Editing a nanobody against a bacterial nuclear transport factor 2 family protein

The target, a bacterial nuclear transport factor 2 family protein or one domain of it, has this sequence: MDPSNQGVKPKLDGLITEFFRAVSFETGGVPPYETIRDLFIERALLIKNVGTTPEISSVDEFIRPREALVRSGTLARFHEAEVSESTLIFGNVAHRFSAYTKSGTSSGIAFEARGMITTQFINTPAGWKMSAMA

The starting binder is a nanobody of 122 residues: QVQLQESGGGLVQAGGSLRLSCAKSGREGKVFAMGWFRQAPGKEREFVAAIPMESKGTNYADSVKGRFTILRDKGMNTAYLQMNSLEPEDTAVYYCAALIFLSGDYVPPIFWGQGTQVTVSS

Numbering runs sequentially along each chain, not by an antibody scheme. The site spans target strands, loops and a helix. At the start, binder F32 in CDR1, framework F37, and L99, P108 and I110 in CDR3 cover parts of the target stretch from S106 to A113. Binder Y106 and V107 lie among target R66, L75, F78 and F111, and backbone hydrogen bonds reach target K48, K102 and S106.

Structures and effects here are computed, not measured, with each effect reflecting how a predicted interface is rated. Each round edits the baseline, the best design so far.

Round 1 tries F32E/G104Y/Y106L, which scores below the baseline. The variant cannot be placed reliably on the target. Previously, binder F32 rested on target A113, G104 made a backbone hydrogen bond to target K48, and Y106 lay against target R66 and F78. Removing two rings and crowding a glycine position could each hurt, but their effects cannot be separated.

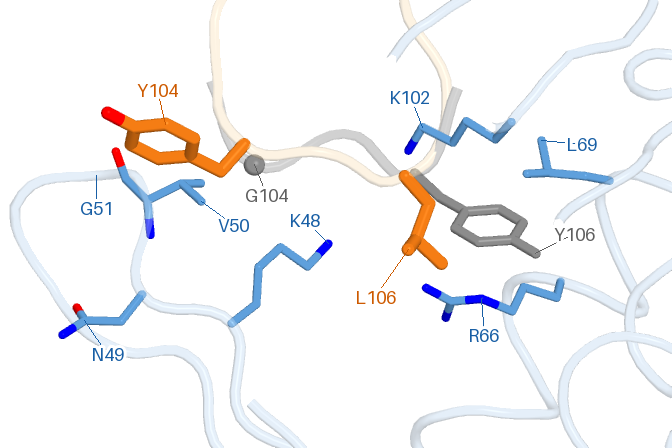
Y106L and G104Y near target K48, R66 and K102, with the variant laid onto the earlier pose, old side chains in gray, new ones in orange and target residues in blue. Throughout, dashed lines are the polar contacts of just the one model drawn; the text goes by what most predictions agree on, which may be fewer bonds.

In round 2, Y106W alone gives weaker predicted binding. Again the binder's position is uncertain. The larger ring may not fit where tyrosine met target R66 and F78, at least with these CDR3 neighbors.

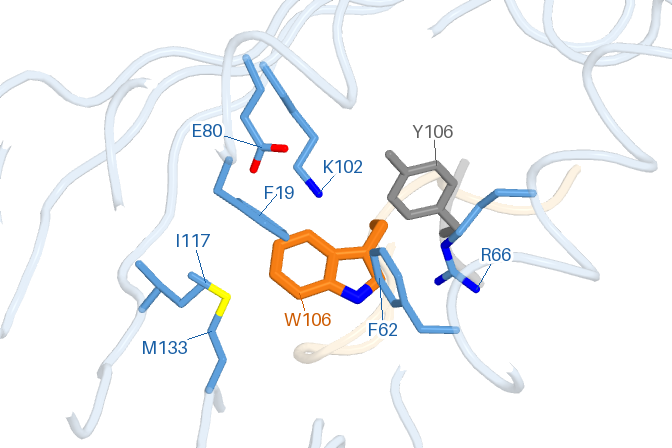
Y106W with target F62, R66 and K102.

Round 3 combines F101D/G104K/Y106W and scores above the baseline. Binder position 101 had no consistent contact, and as aspartate it forms a salt bridge with target K48. K104 gives up glycine's backbone bond to K48 and lies against target E55. W106 leaves target R66 and F78 for L46, K48, F62 and M133, a largely nonpolar patch suited to a broad ring. Since tryptophan alone scored lower, it appears to need one or both companion edits. All three carry forward.

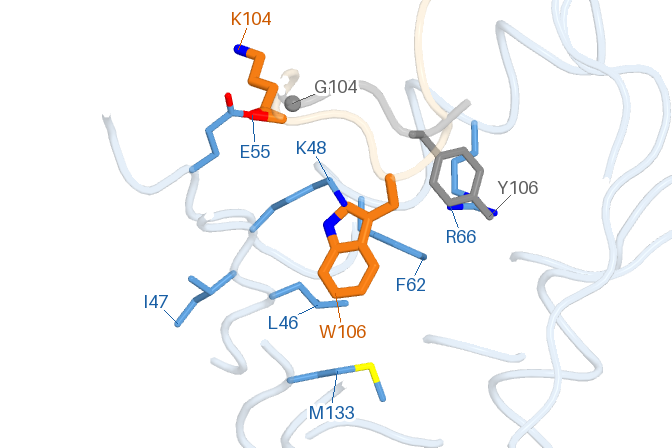
Y106W and G104K among target L46, K48, E55 and F62.

Round 4 makes P52I in CDR2, and predicted binding is stronger. The proline had no lasting contact, whereas isoleucine reaches target A110 and E112. The added nonpolar cover on this strand seems to outweigh a lost backbone bond from binder P108 to target S106. The edit stays.

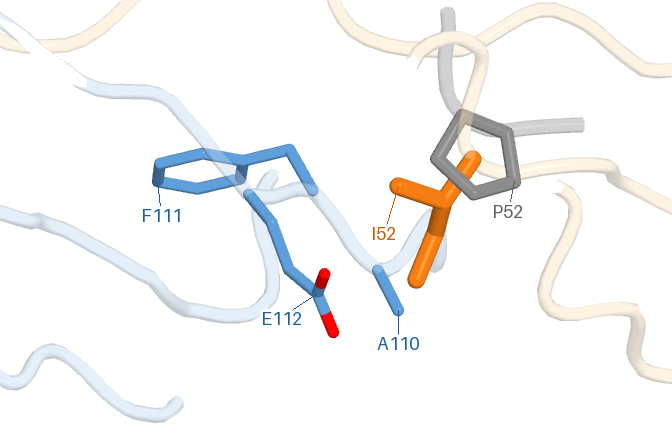
P52I beside target A110, F111 and E112.

L102T, in round 5, also scores above the baseline. This CDR3 leucine only grazed target V50, while threonine makes a backbone hydrogen bond to target K48. Binder E28 and S103 gain bonds to the backbone of target T52 and T53, respectively, and W106 adds target I47 while losing its bond to target K102. The smaller side chain may let the loop settle closer. T102 joins the baseline.

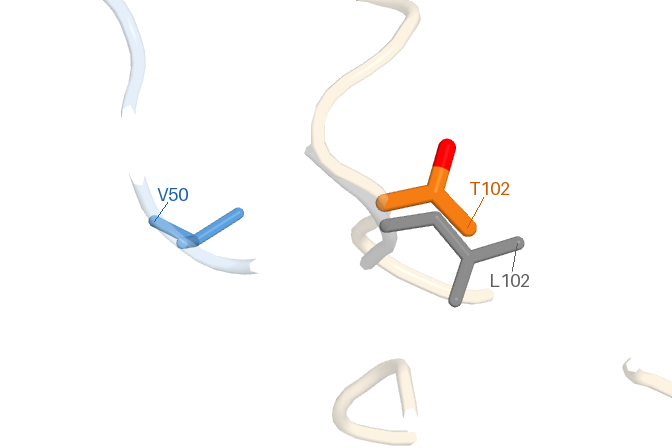
L102T next to target V50.

Round 6 tests E28F/F32Y/I52A, and predicted binding weakens. In CDR1, F28 touches target G51 and T52 but cannot keep glutamate's hydrogen bonds to T52. Y32 retains its packing and adds a hydrogen bond to target K102. Binder A52 hardly reaches target E112, and binder S103 loses its bond to target T53. The losses plausibly outweigh the gain, though no single edit can be blamed.

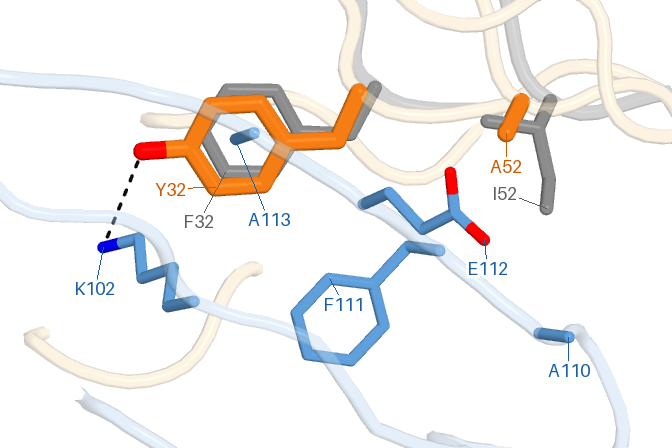
F32Y and I52A with target K102 and A110 through A113.

With S55Y in round 7, the design scores below the baseline. This CDR2 serine donated a hydrogen bond to target E112, and tyrosine merely rests against that residue. A new salt bridge between binder E54 and target R114 apparently does not compensate.

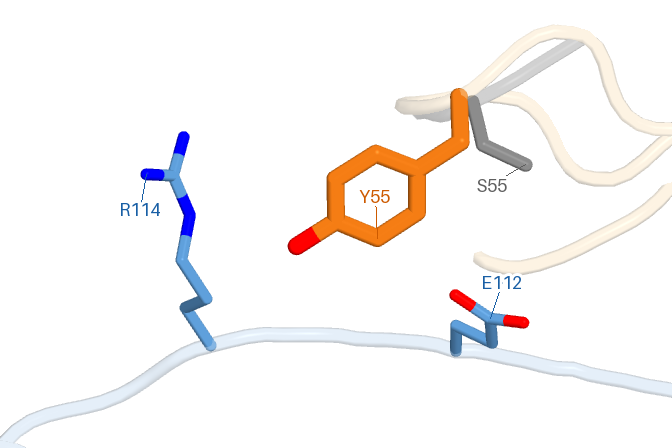
S55Y near target E112 and R114.

Round 8 introduces A50V in CDR2, and predicted binding is much weaker. Alanine brushed target I109, and valine brushes both I109 and A110. Binder I52 loses target A110, while binder I110 gains target I109. Crowding is possible, but these small changes do not explain so large a drop.

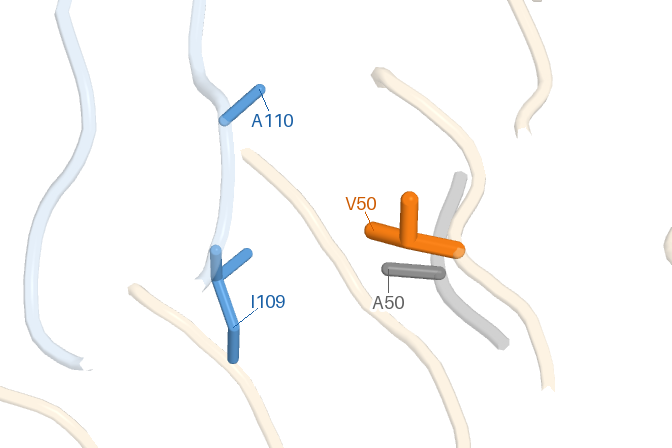
A50V beside target I109 and A110.

In round 9, I52N/L99P/T102S scores far below the baseline. No dependable binding arrangement emerges. Binder I52 had covered target A110 and E112, L99 had covered target S106, I109 and F111, and T102 had bonded to target K48. Asparagine is more polar and proline constrains the backbone, but any of the three edits could contribute.

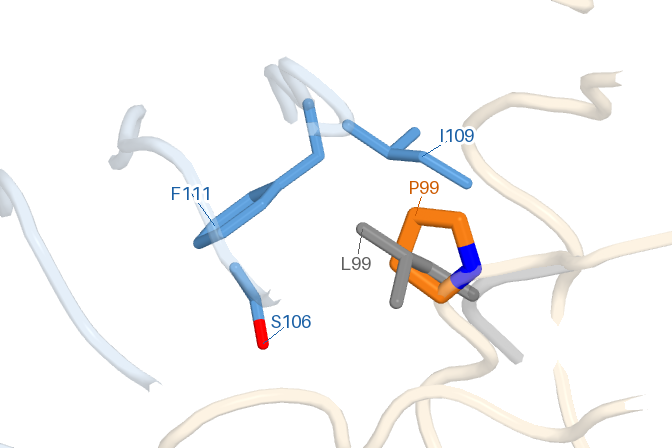
L99P with target S106, I109 and F111.

Round 10 changes CDR3 with I110Y, which greatly weakens predicted binding. Isoleucine sat against target S107, and with tyrosine the complex can no longer be modelled with confidence. The longer ring may lack room beside this target loop.

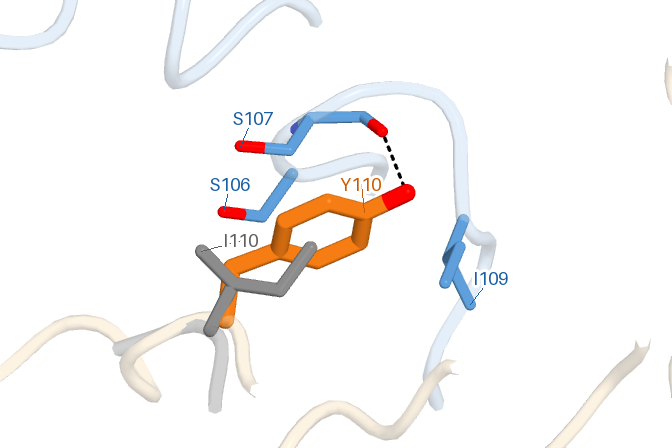
I110Y near target S106, S107 and I109.

W106F, in round 11, scores far below the baseline. Tryptophan spanned target L46, I47, K48 and F62, whereas phenylalanine only skims target K102. The binder shifts, losing the bonds from its E28 to target T52 and from its T102 to target K48. The larger ring therefore seems to hold this arrangement in place.

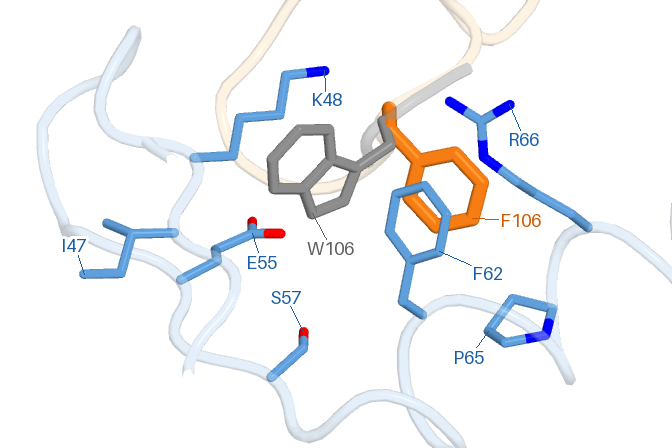
W106F with target I47, K48, F62 and R66.

Round 12 tries S55I, and predicted binding is weaker. Isoleucine has no hydroxyl to offer target E112 and makes only slight contact with it. Both replacements at binder position 55 lose this hydrogen bond, suggesting that a small donor suits the carboxylate better than bulk does.

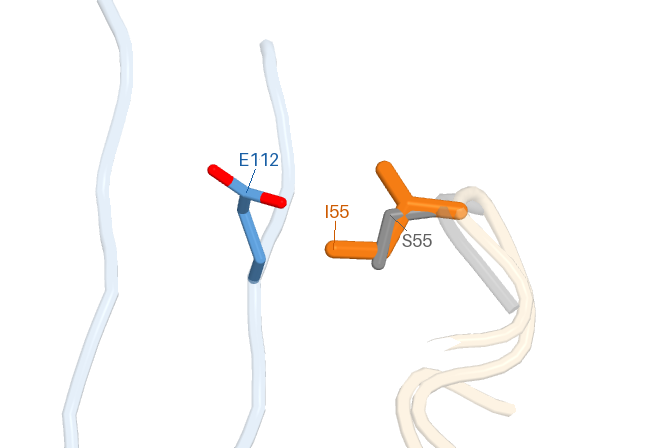
S55I next to target E112.

Round 13 makes E54L in CDR2, which scores above the baseline. Glutamate had no stable partner, while leucine lies against target A113 and R114, and binder I52 adds target F111. Arginine has a nonpolar stem as well as a charged tip, so leucine can plausibly extend the covered surface here. The edit is kept.

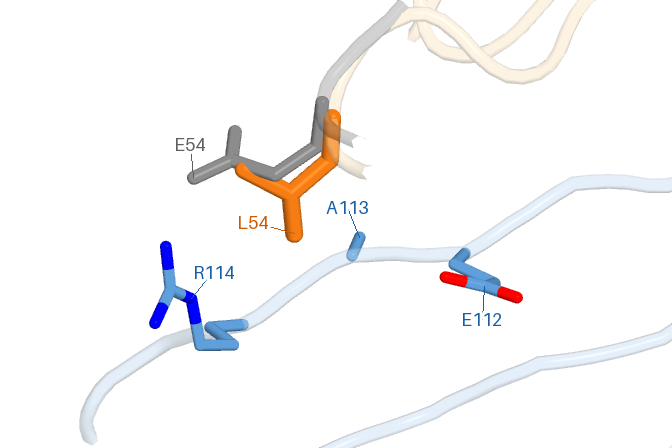
E54L alongside target E112, A113 and R114.

For V107Y in round 14, predicted binding is far weaker. This CDR3 valine fitted against target R66, L69 and L75. Tyrosine keeps the leucines but trades R66 for target F111, and binder S103 loses its bond to target T53. The added bulk may displace the loop.

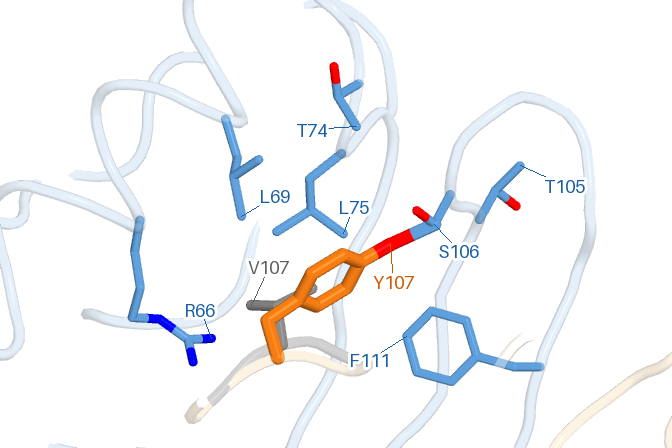
V107Y among target R66, L69, L75 and F111.

Round 15 combines S103D/W106F/V107G and scores far below the baseline. The binder adopts a different orientation. Its D103 exchanges serine's bond to target T53 for salt bridges with target K48 and K102. F106 keeps tryptophan's partners and reaches others, including target F19, Y100 and I117. G107 bonds through its backbone to target E80 and K102, but valine's packing is gone. The contacts alone do not explain the drop, and more of them need not mean a better design.

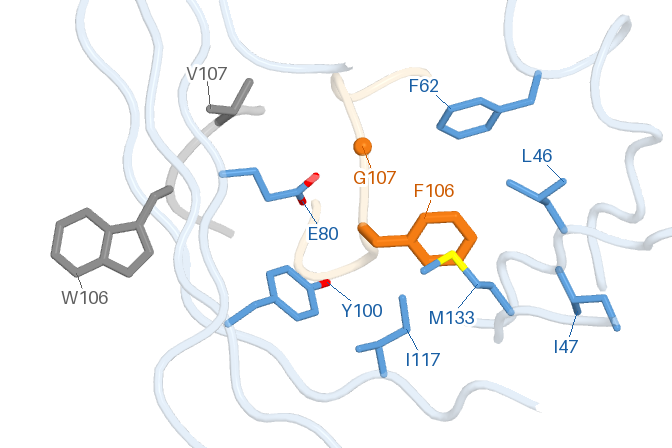
W106F and V107G near target L46, F62, E80 and Y100, with the old binder laid onto the new pose.

The best design comes from round 13 and carries P52I/E54L/F101D/L102T/G104K/Y106W. It scores far above the start, and its interface is confidently predicted. Its sequence is: QVQLQESGGGLVQAGGSLRLSCAKSGREGKVFAMGWFRQAPGKEREFVAAIIMLSKGTNYADSVKGRFTILRDKGMNTAYLQMNSLEPEDTAVYYCAALIDTSKDWVPPIFWGQGTQVTVSS

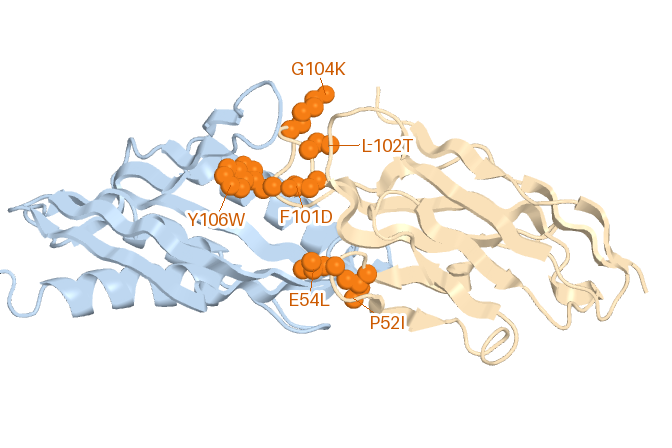
The whole final complex, with the target in pale blue, the binder in pale orange and side chains that differ from the start as orange spheres.

The predictions favor nonpolar cover along target I109 to R114, supplied by binder F32, A33, F37, I52, L54, L99 and P108. In CDR3, they favor tryptophan at 106 against target L46, I47, K48 and F62, in the company of D101 and K104, and a compact valine at 107 against target R66, L69 and L75.

The favored polar contacts center on target K48, with a salt bridge from binder D101 and backbone bonds from T102 and D105. Binder E28 and S103 hold the target loop at T52 and T53, and S55 supplies a small hydrogen-bond donor for target E112. The predictions argue against extra bulk at binder positions 50, 55, 107 and 110, and against a smaller ring at 106 once its neighbors accommodate tryptophan.